The target is PRTRC system protein C from Tetragenococcus.

Target sequence: MTKLKYGETTLPVGDNVTEEDGKASLARICPELSNATSEVTYEDGEKVIEFKVQSGTKGAGRIVARYNGEDLTLPEGTTAEDAKKSLSVVYPELANASIPEGELIDGDIIYNFKVQSGTKGIIA

Starting nanobody (VHH), numbered sequentially along the chain: EVQLVESGGGVVQPGGSLRLSCVASRISTYYSVNAWYRQTPGNQRDWLATIIGEDDTYYADSVKGRFTVSRDNAKNTVYLQMNSLRPEDTALYYCRDEFNGYWGQGTLVTVSS

Structure prediction before any mutation:
């Protein structure tokens, strides 16, 4: 069993996954990993490929959309409008929400969405 | 709160097919990493398949070529298409949101003659 690790996320990918294949897969949702370094370790006999973001070679960090006490990590390159659209699938009240300013924290951009009381679409 | 709900399990003859669905009520699946697992009584959950992003997929050797994971972000749904089913595929099947670590409740698949 091989697992890919970046940050606090660990993903099972089975056997025969190379460092390059793992990086390519992860870069599709986290483009900053295209230039990541990797290290192979073994944890309880399982191969772990850990990727670390090169802070000097990356654009923006991960995009985190935050609402109602929940965080959703989105791929790099996601715009604030796209983040709102994504959350609106689950939280329809966000369809008319204002786009918050992104806050840069530890390389990540965090959008903290809020709904004003007069903006709810009420069914019932 | 966050719920993953599997469906599509049932009884099927060897060689048959089933498609399992996993619907997320509180998270978007088109930006997450999702996986399928299965469990037989007395055993740990076995990893079957992982989908990263839109279509980057990985499979356990035991199901490779027979199972296909996919997603439909418009329906907030992840699928597991299971073909050429065998009696050893009989298990409780789970989906998991690997970004957030949430499990579904499982759907039972029974393969018997």
């Amino acid at each position: 069993m091989t697992k890919l690790k970046y940050g606090e996320t660990t993903l099972p990918v089975g056997d025969n996954v190379t460092e390059e294949d793992g990086k390519a897969s992860l870069a599709r949702i986290c483009p900053e990993l295209s230039n990541a370094t990797s290290e192979v370790t073994y944890e309880d006999g399982e191969k772990v490929i850990e990727f670390k973001v090169q802070s000097g070679t990356k654009g923006a960090g991960r995009i985190v959309a935050r609402y109602n006490g929940e965080d959703l990590t989105l791929p790099e390159g996601t715009t604030a409008e796209d983040a709102k659209k994504s959350l609106s699938v689950v939280y329809p009240e966000l369809a008319n929400a204002s786009i918050p300013e992104g806050e840069l924290i530890d390389g990540d951009i965090i959008y903290n969405f809020k709904v004003q009381s007069g903006t709810k679409g009420i069914i019932a | 709160e966050v719920q993953l709900v599997e469906s599509g399990g049932g009884v099927v003859q060897p060689g048959g097919s089933l498609r399992l669905s996993c619907v997320a009520s509180r998270i978007s699946t088109y930006y997450s990493v999702n996986a399928w697992y299965r469990q037989t009584p007395g055993n740990q959950r076995d990893w079957l398949a992982t989908i990263i992003g839109e279509d980057d997929t990985y499979y356990a050797d035991s199901v490779k070529g027979r199972f296909t994971v996919s997603r439909d972000n418009a329906k907030n749904t992840v699928y597991l298409q299971m073909n050429s089913l065998r009696p050893e595929d009989t298990a409780l099947y789970y989906c998991r949101d690997e970004f957030n670590g949430y499990w579904g409740q499982g759907t039972l698949v029974t393969v018997s003659s």

All complexes here are computed models, and the binding outcomes are predictions drawn from them, not measurements.

## Trial 1: positions 98 and 100

Changing binder Glu98 to Asp and Asn100 to Arg, both in CDR3, raises predicted affinity. The shorter Asp98 stays against target Leu11 but lets go of Pro12. Arg100 forms a salt bridge with target Glu70, where asparagine had no lasting partner, and this charge pair may account for the gain. The variant becomes the parent sequence, on which further changes are made.

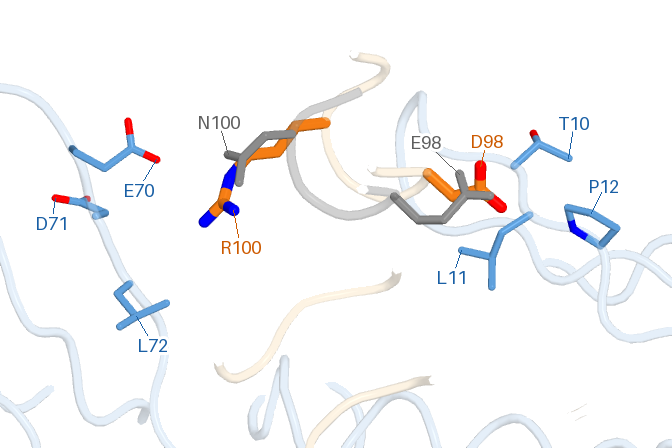
Glu98 to Asp and Asn100 to Arg near target Leu11, Pro12 and Glu70, with old side chains gray, new ones orange and target residues blue. Only one of the repeated predictions is pictured each time, with dashes for its possible hydrogen bonds; the description keeps to bonds found in a majority of the models.

## Trial 2: positions 30 and 58

With binder Tyr30 to Asp in CDR1 and Tyr58 to Met in CDR2, the modelled interaction gets much weaker. In the parent sequence, Tyr30 rests on target Ser86, while Tyr58 covers target Val13 and Val17 and hydrogen-bonds to Ser25. Methionine lacks the hydroxyl for that bond, but the variant cannot be placed reliably, so its contacts are unknown.

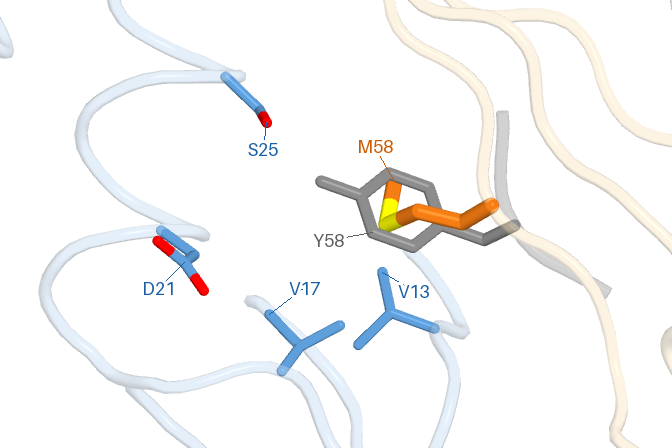
Tyr58 to Met near target Val13, Val17 and Ser25.

## Trial 3: positions 30, 31 and 56

Binder Tyr30 to Asp, Tyr31 to Arg and Asp56 to Gln together come out behind in the prediction. Tyr31 originally lies on hydrophobic target Leu72, Leu74 and Pro75, and Asp56 in CDR2 pairs with target Arg28 and hydrogen-bonds to Ser25. Neutral glutamine cannot keep the salt bridge, which may matter, although the new pose is uncertain.

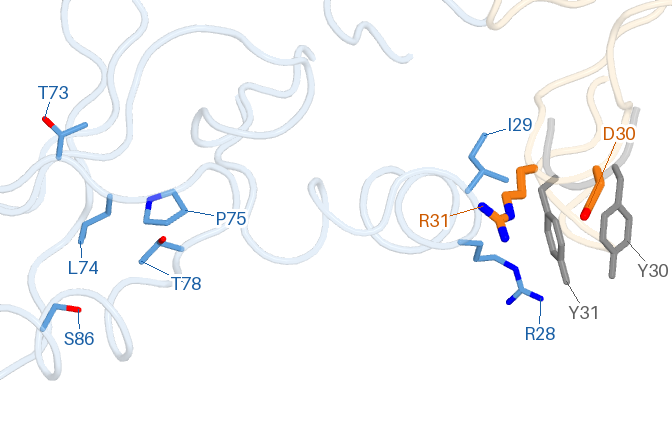
Tyr31 to Arg and Tyr30 to Asp near target Leu74, Pro75 and Ser86.

## Trial 4: positions 30, 31 and 99

Predicted affinity is lower for binder Tyr30 to Arg, Tyr31 to Met and Phe99 to Met. The nanobody shifts, bringing Arg30 onto target Val90 and Tyr91 and leaving Met31 without a steady partner. Met99 meets target Tyr6, Ile29 and Leu72 but lacks Phe99's backbone hydrogen bond to target Thr9. Binder Arg26 and Asn76 also lose contacts, so the losses may outweigh the gains.

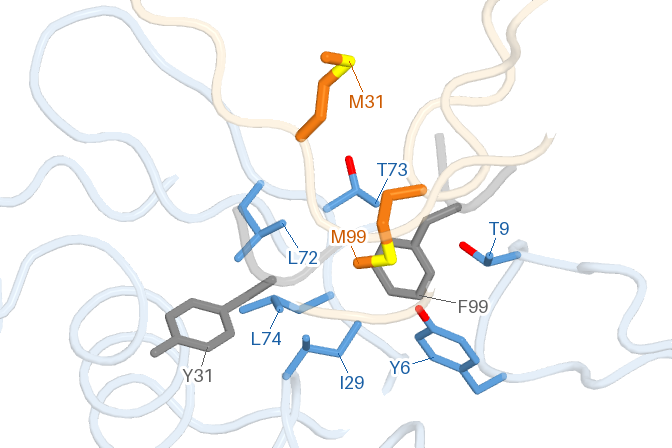
Phe99 to Met and Tyr31 to Met near target Tyr6, Ile29 and Leu72, with the old binder laid onto the new pose.

## Trial 5: positions 30 and 58

Pairing binder Tyr30 to Ser with Tyr58 to Trp is predicted to be harmful. Serine removes the ring that touches target Ser86, and the bulkier tryptophan may not reproduce tyrosine's hydrogen bond to target Ser25. No dependable pose is available to check either idea.

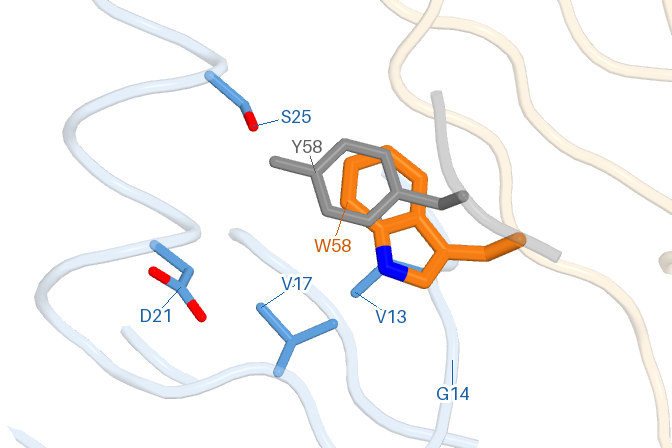
Tyr58 to Trp near target Val13, Val17 and Ser25.

## Trial 6: positions 30, 31 and 32

The predicted effect of binder Tyr30 to Phe, Tyr31 to Thr and Ser32 to Asp is negative. Threonine offers less surface to target Leu72, Leu74 and Pro75, and aspartate puts a charge where Ser32 grazes nonpolar target Ile29. Both are only possible costs, since the binding geometry is unresolved.

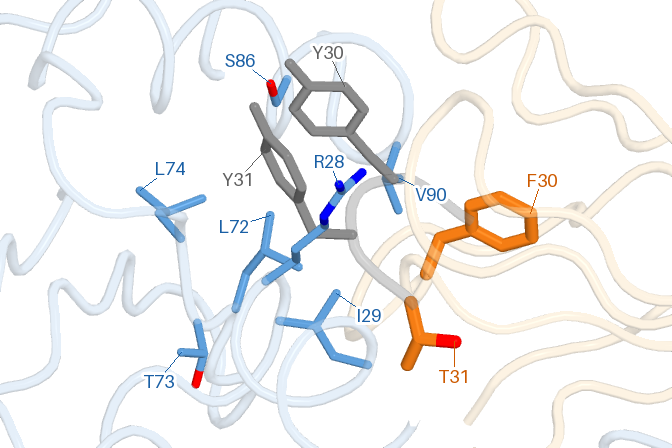
Tyr31 to Thr and Tyr30 to Phe, laid onto the earlier pose, near target Leu72, Leu74 and Ser86.

## Trial 7: positions 28, 56 and 99

Binder Ser28 to Phe, Asp56 to Asn and Phe99 to Leu give much lower predicted affinity. Ser28 only brushes target Leu72 and Val90, so room for a ring is not assured. Asparagine removes the charge facing target Arg28, and leucine replaces the ring lying on target Ile29 and Cys30. Without a trustworthy pose, the cause stays open.

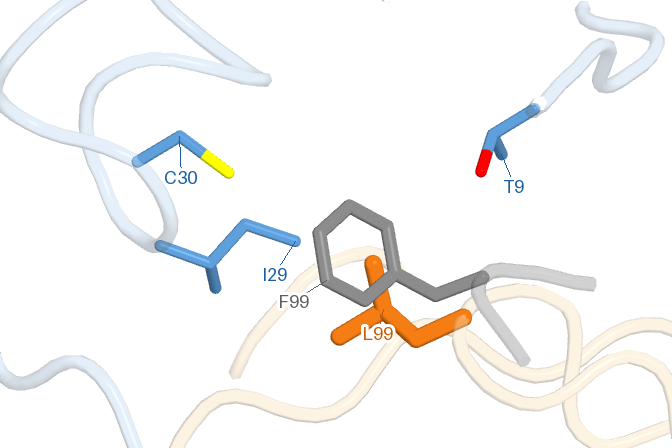
Phe99 to Leu, laid onto the earlier pose, near target Thr9, Ile29 and Cys30.

## Trial 8: positions 32, 55 and 99

With binder Ser32 to Phe, Asp55 to Met and Phe99 to Gln, the modelled interaction gets stronger. Where serine made little contact, Phe32 spreads over target Leu72, Thr73, Leu74 and Pro75. Gln99 trades the old ring's contacts for target Thr73, while binder Tyr30 reaches target Ile29.

Covering this largely hydrophobic patch plausibly offsets two lost salt bridges, from binder Asp55 to target Arg28 and from binder Arg100 to target Glu70. All three changes join those of trial 1 in the parent sequence.

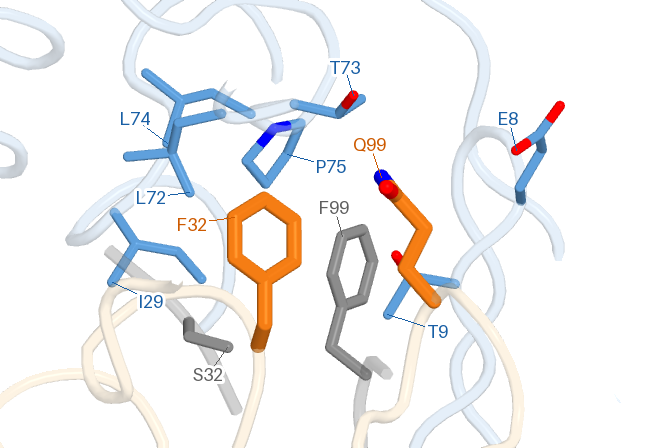
Phe99 to Gln and Ser32 to Phe near target Leu72, Thr73, Leu74 and Pro75.

## Trial 9: positions 30, 31 and 32

Binder Tyr30 to Arg, Tyr31 to Met and Phe32 to Asn come out ahead in the prediction. The pose shifts: position 30 moves from target Ile29 to Val90 and Tyr91, with a backbone hydrogen bond to the latter. Met31 loses tyrosine's contacts, and Asn32 leaves phenylalanine's patch for target Ile29 and Val90. Binder Ser28 gains a backbone hydrogen bond to target Tyr91, and binder Thr29 a hydrogen bond to target Glu70.

This new CDR1 network may explain the result. Arg30 and Met31 also appear in the unfavorable trial 4, so their value seems to depend on the surrounding sequence. This variant becomes the parent sequence.

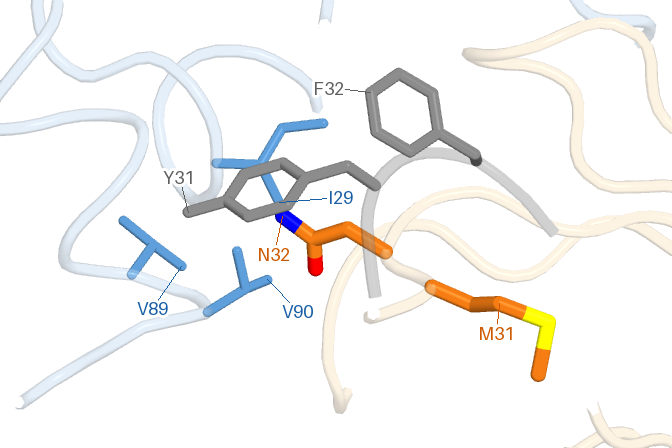
Phe32 to Asn and Tyr31 to Met near target Ile29, Val89 and Val90, with the old binder laid onto the new pose.

## Trial 10: positions 53 and 56

Changing binder Gly53 to Ala and Asp56 to Ala is predicted to be very harmful. Ala53, like glycine, hardly reaches the target. Ala56 still touches target Ser25 but loses the hydrogen bond to it and the salt bridge with target Arg28. The nanobody moves and CDR1's hydrogen bonds to target Glu70 and Tyr91 disappear, suggesting that Asp56 may help hold the whole pose.

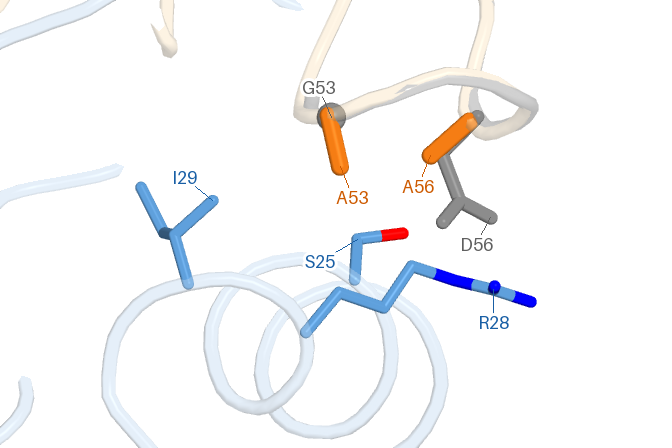
Asp56 to Ala and Gly53 to Ala near target Ser25, Arg28 and Ile29, with the old binder laid onto the new pose.

## Trial 11: positions 58 and 102

Predicted affinity is higher with binder Tyr58 to Thr and, in CDR3, Tyr102 to Ile. Thr58 keeps target Val13, gives up Val17 and Ser25, and hydrogen-bonds to the backbone of target Gly14. Binder Ala35 now meets target Pro12, so the smaller residue may allow a closer fit. Ile102 loses tyrosine's hydrogen bond to target Glu70 and finds no replacement. Both changes enter the parent sequence.

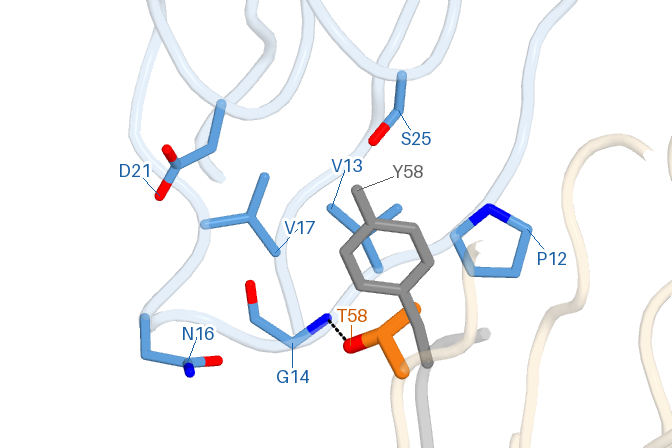
Tyr58 to Thr near target Val13, Gly14, Val17 and Ser25.

## Trial 12: positions 30 and 35

Binder Arg30 to Ser with Ala35 to Leu falls far behind in the prediction. Leu35 touches target Leu11 as well as Pro12, but Ser30 loses arginine's hold on target Val90 and Tyr91. In the shifted pose, CDR1 hydrogen bonds break and binder Asp61 approaches the like charge of target Asp15. Leucine's bulk, the shortened side chain at 30, or both could drive the movement.

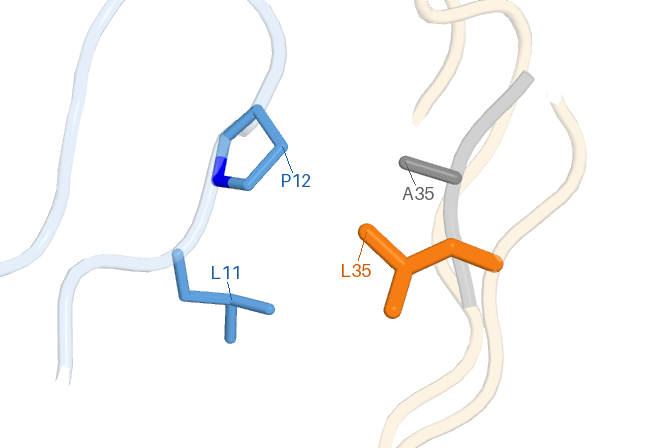
Ala35 to Leu near target Leu11 and Pro12.

## Trial 13: positions 29, 32 and 56

The modelled interaction gets far weaker with binder Thr29 to Val, Asn32 to Gln and Asp56 to Pro. Valine lacks the hydroxyl that suits target Glu70, glutamine lengthens a side chain already against target Ile29 and Val90, and proline cannot pair with target Arg28. Any of these could contribute, but no clear pose emerges.

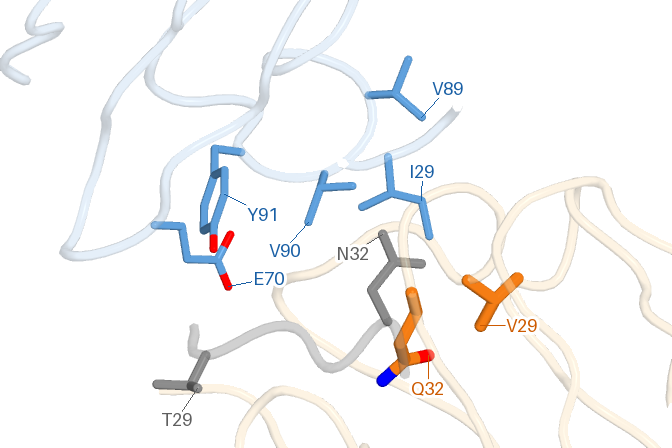
Asn32 to Gln and Thr29 to Val near target Ile29, Glu70 and Val90.

## Trial 14: positions 56, 58 and 98

Binder Asp56 to Ser, Thr58 to Pro and Asp98 to Pro have a strongly negative predicted effect. They replace the salt-bridge partner of target Arg28, the hydrogen-bond partner of target Gly14 and a neighbor of target Leu11. Prolines may also strain the backbone, though the model is too uncertain to tell.

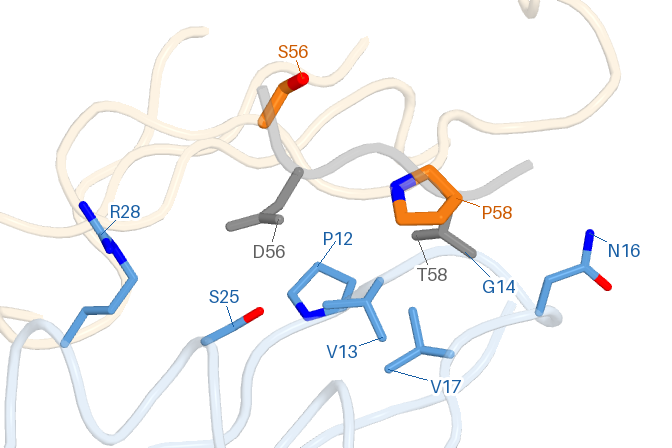
Thr58 to Pro and Asp56 to Ser near target Val13, Gly14, Ser25 and Arg28.

## Trial 15: positions 28, 50 and 59

For binder Ser28 to Leu, Thr50 to Pro and Tyr59 to Gly, predicted affinity is far lower. In the parent sequence, Ser28 bonds to target Tyr91, Thr50 bonds to the backbone of target Pro12, and Tyr59 skims target Gly14. Proline cannot donate a hydrogen bond and, together with flexible glycine, may unsettle CDR2. The variant's placement is unreliable.

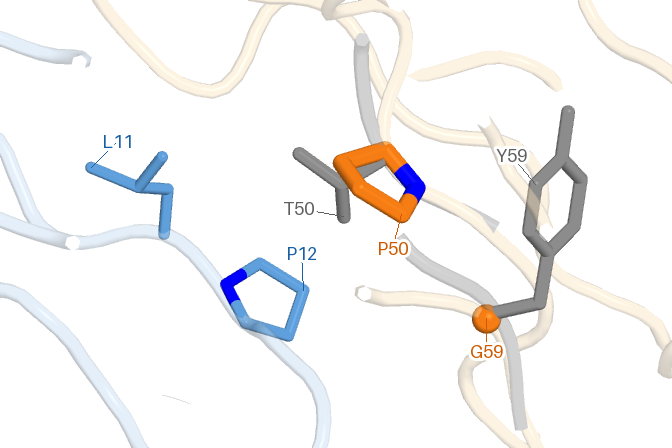
Thr50 to Pro and Tyr59 to Gly, laid onto the earlier pose, with target Leu11 and Pro12.

## Trial 16: positions 30 and 58

Binder Arg30 to Tyr and Thr58 to Trp are predicted to be very harmful together. Trp58 touches target Val13, Gly14, Val17 and Ser25 but lacks threonine's hydrogen bond. Tyr30 loses target Val90 and Tyr91, binder Thr29, Asn32 and Ala35 each lose a contact, and binder Asp61 nears target Asp15. Broader packing at one site apparently cannot repay these losses.

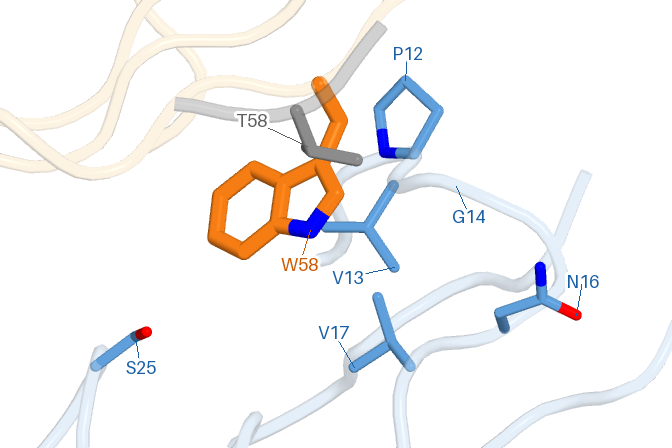
Thr58 to Trp near target Val13, Gly14, Val17 and Ser25.

## What the predictions favor

The best design comes from trial 11 and carries the changes accumulated in trials 1, 8, 9 and 11. Its interface is confidently modelled, and its predicted affinity is far higher than that of the starting nanobody.

Final sequence: EVQLVESGGGVVQPGGSLRLSCVASRISTRMNVNAWYRQTPGNQRDWLATIIGEMDTTYADSVKGRFTVSRDNAKNTVYLQMNSLRPEDTALYYCRDDQRGIWGQGTLVTVSS

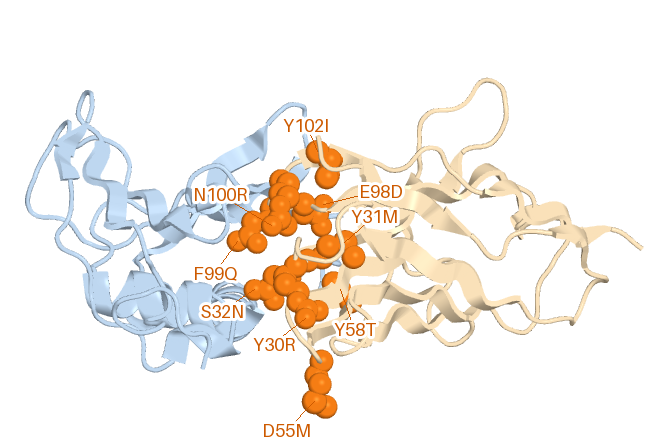
The final complex, with the target pale blue, the binder pale orange and side chains that differ from the start as orange spheres.

Because every trial combines changes, preferences at single positions are inferences. Against the target helix bearing Ser25, Arg28 and Ile29, the predictions favor a binder with hydrophobic Ile52 and acidic Asp56. Every variant replacing Asp56 falls behind, whereas the charge at 55 appears dispensable.

Along target Thr10 through Gly14, the favored binder combines nonpolar packing from Val33, Ala35 and framework Trp47 with hydrogen bonds to the target backbone from Thr50, Thr58 and Arg96. Binder Asp98 also touches target Leu11.

Around target Val90 and Tyr91, the predictions favor a long arginine at binder position 30, flanked by small polar Ser28 and Asn32. Target Glu70 takes a hydrogen bond from binder Thr29 and a salt bridge from binder Arg100, which is present again in the final model.

The predictions disfavor combinations that neutralize binder position 56, put tryptophan at 58 or leucine at 35, remove Arg30 once it is seated, or introduce proline at contact positions.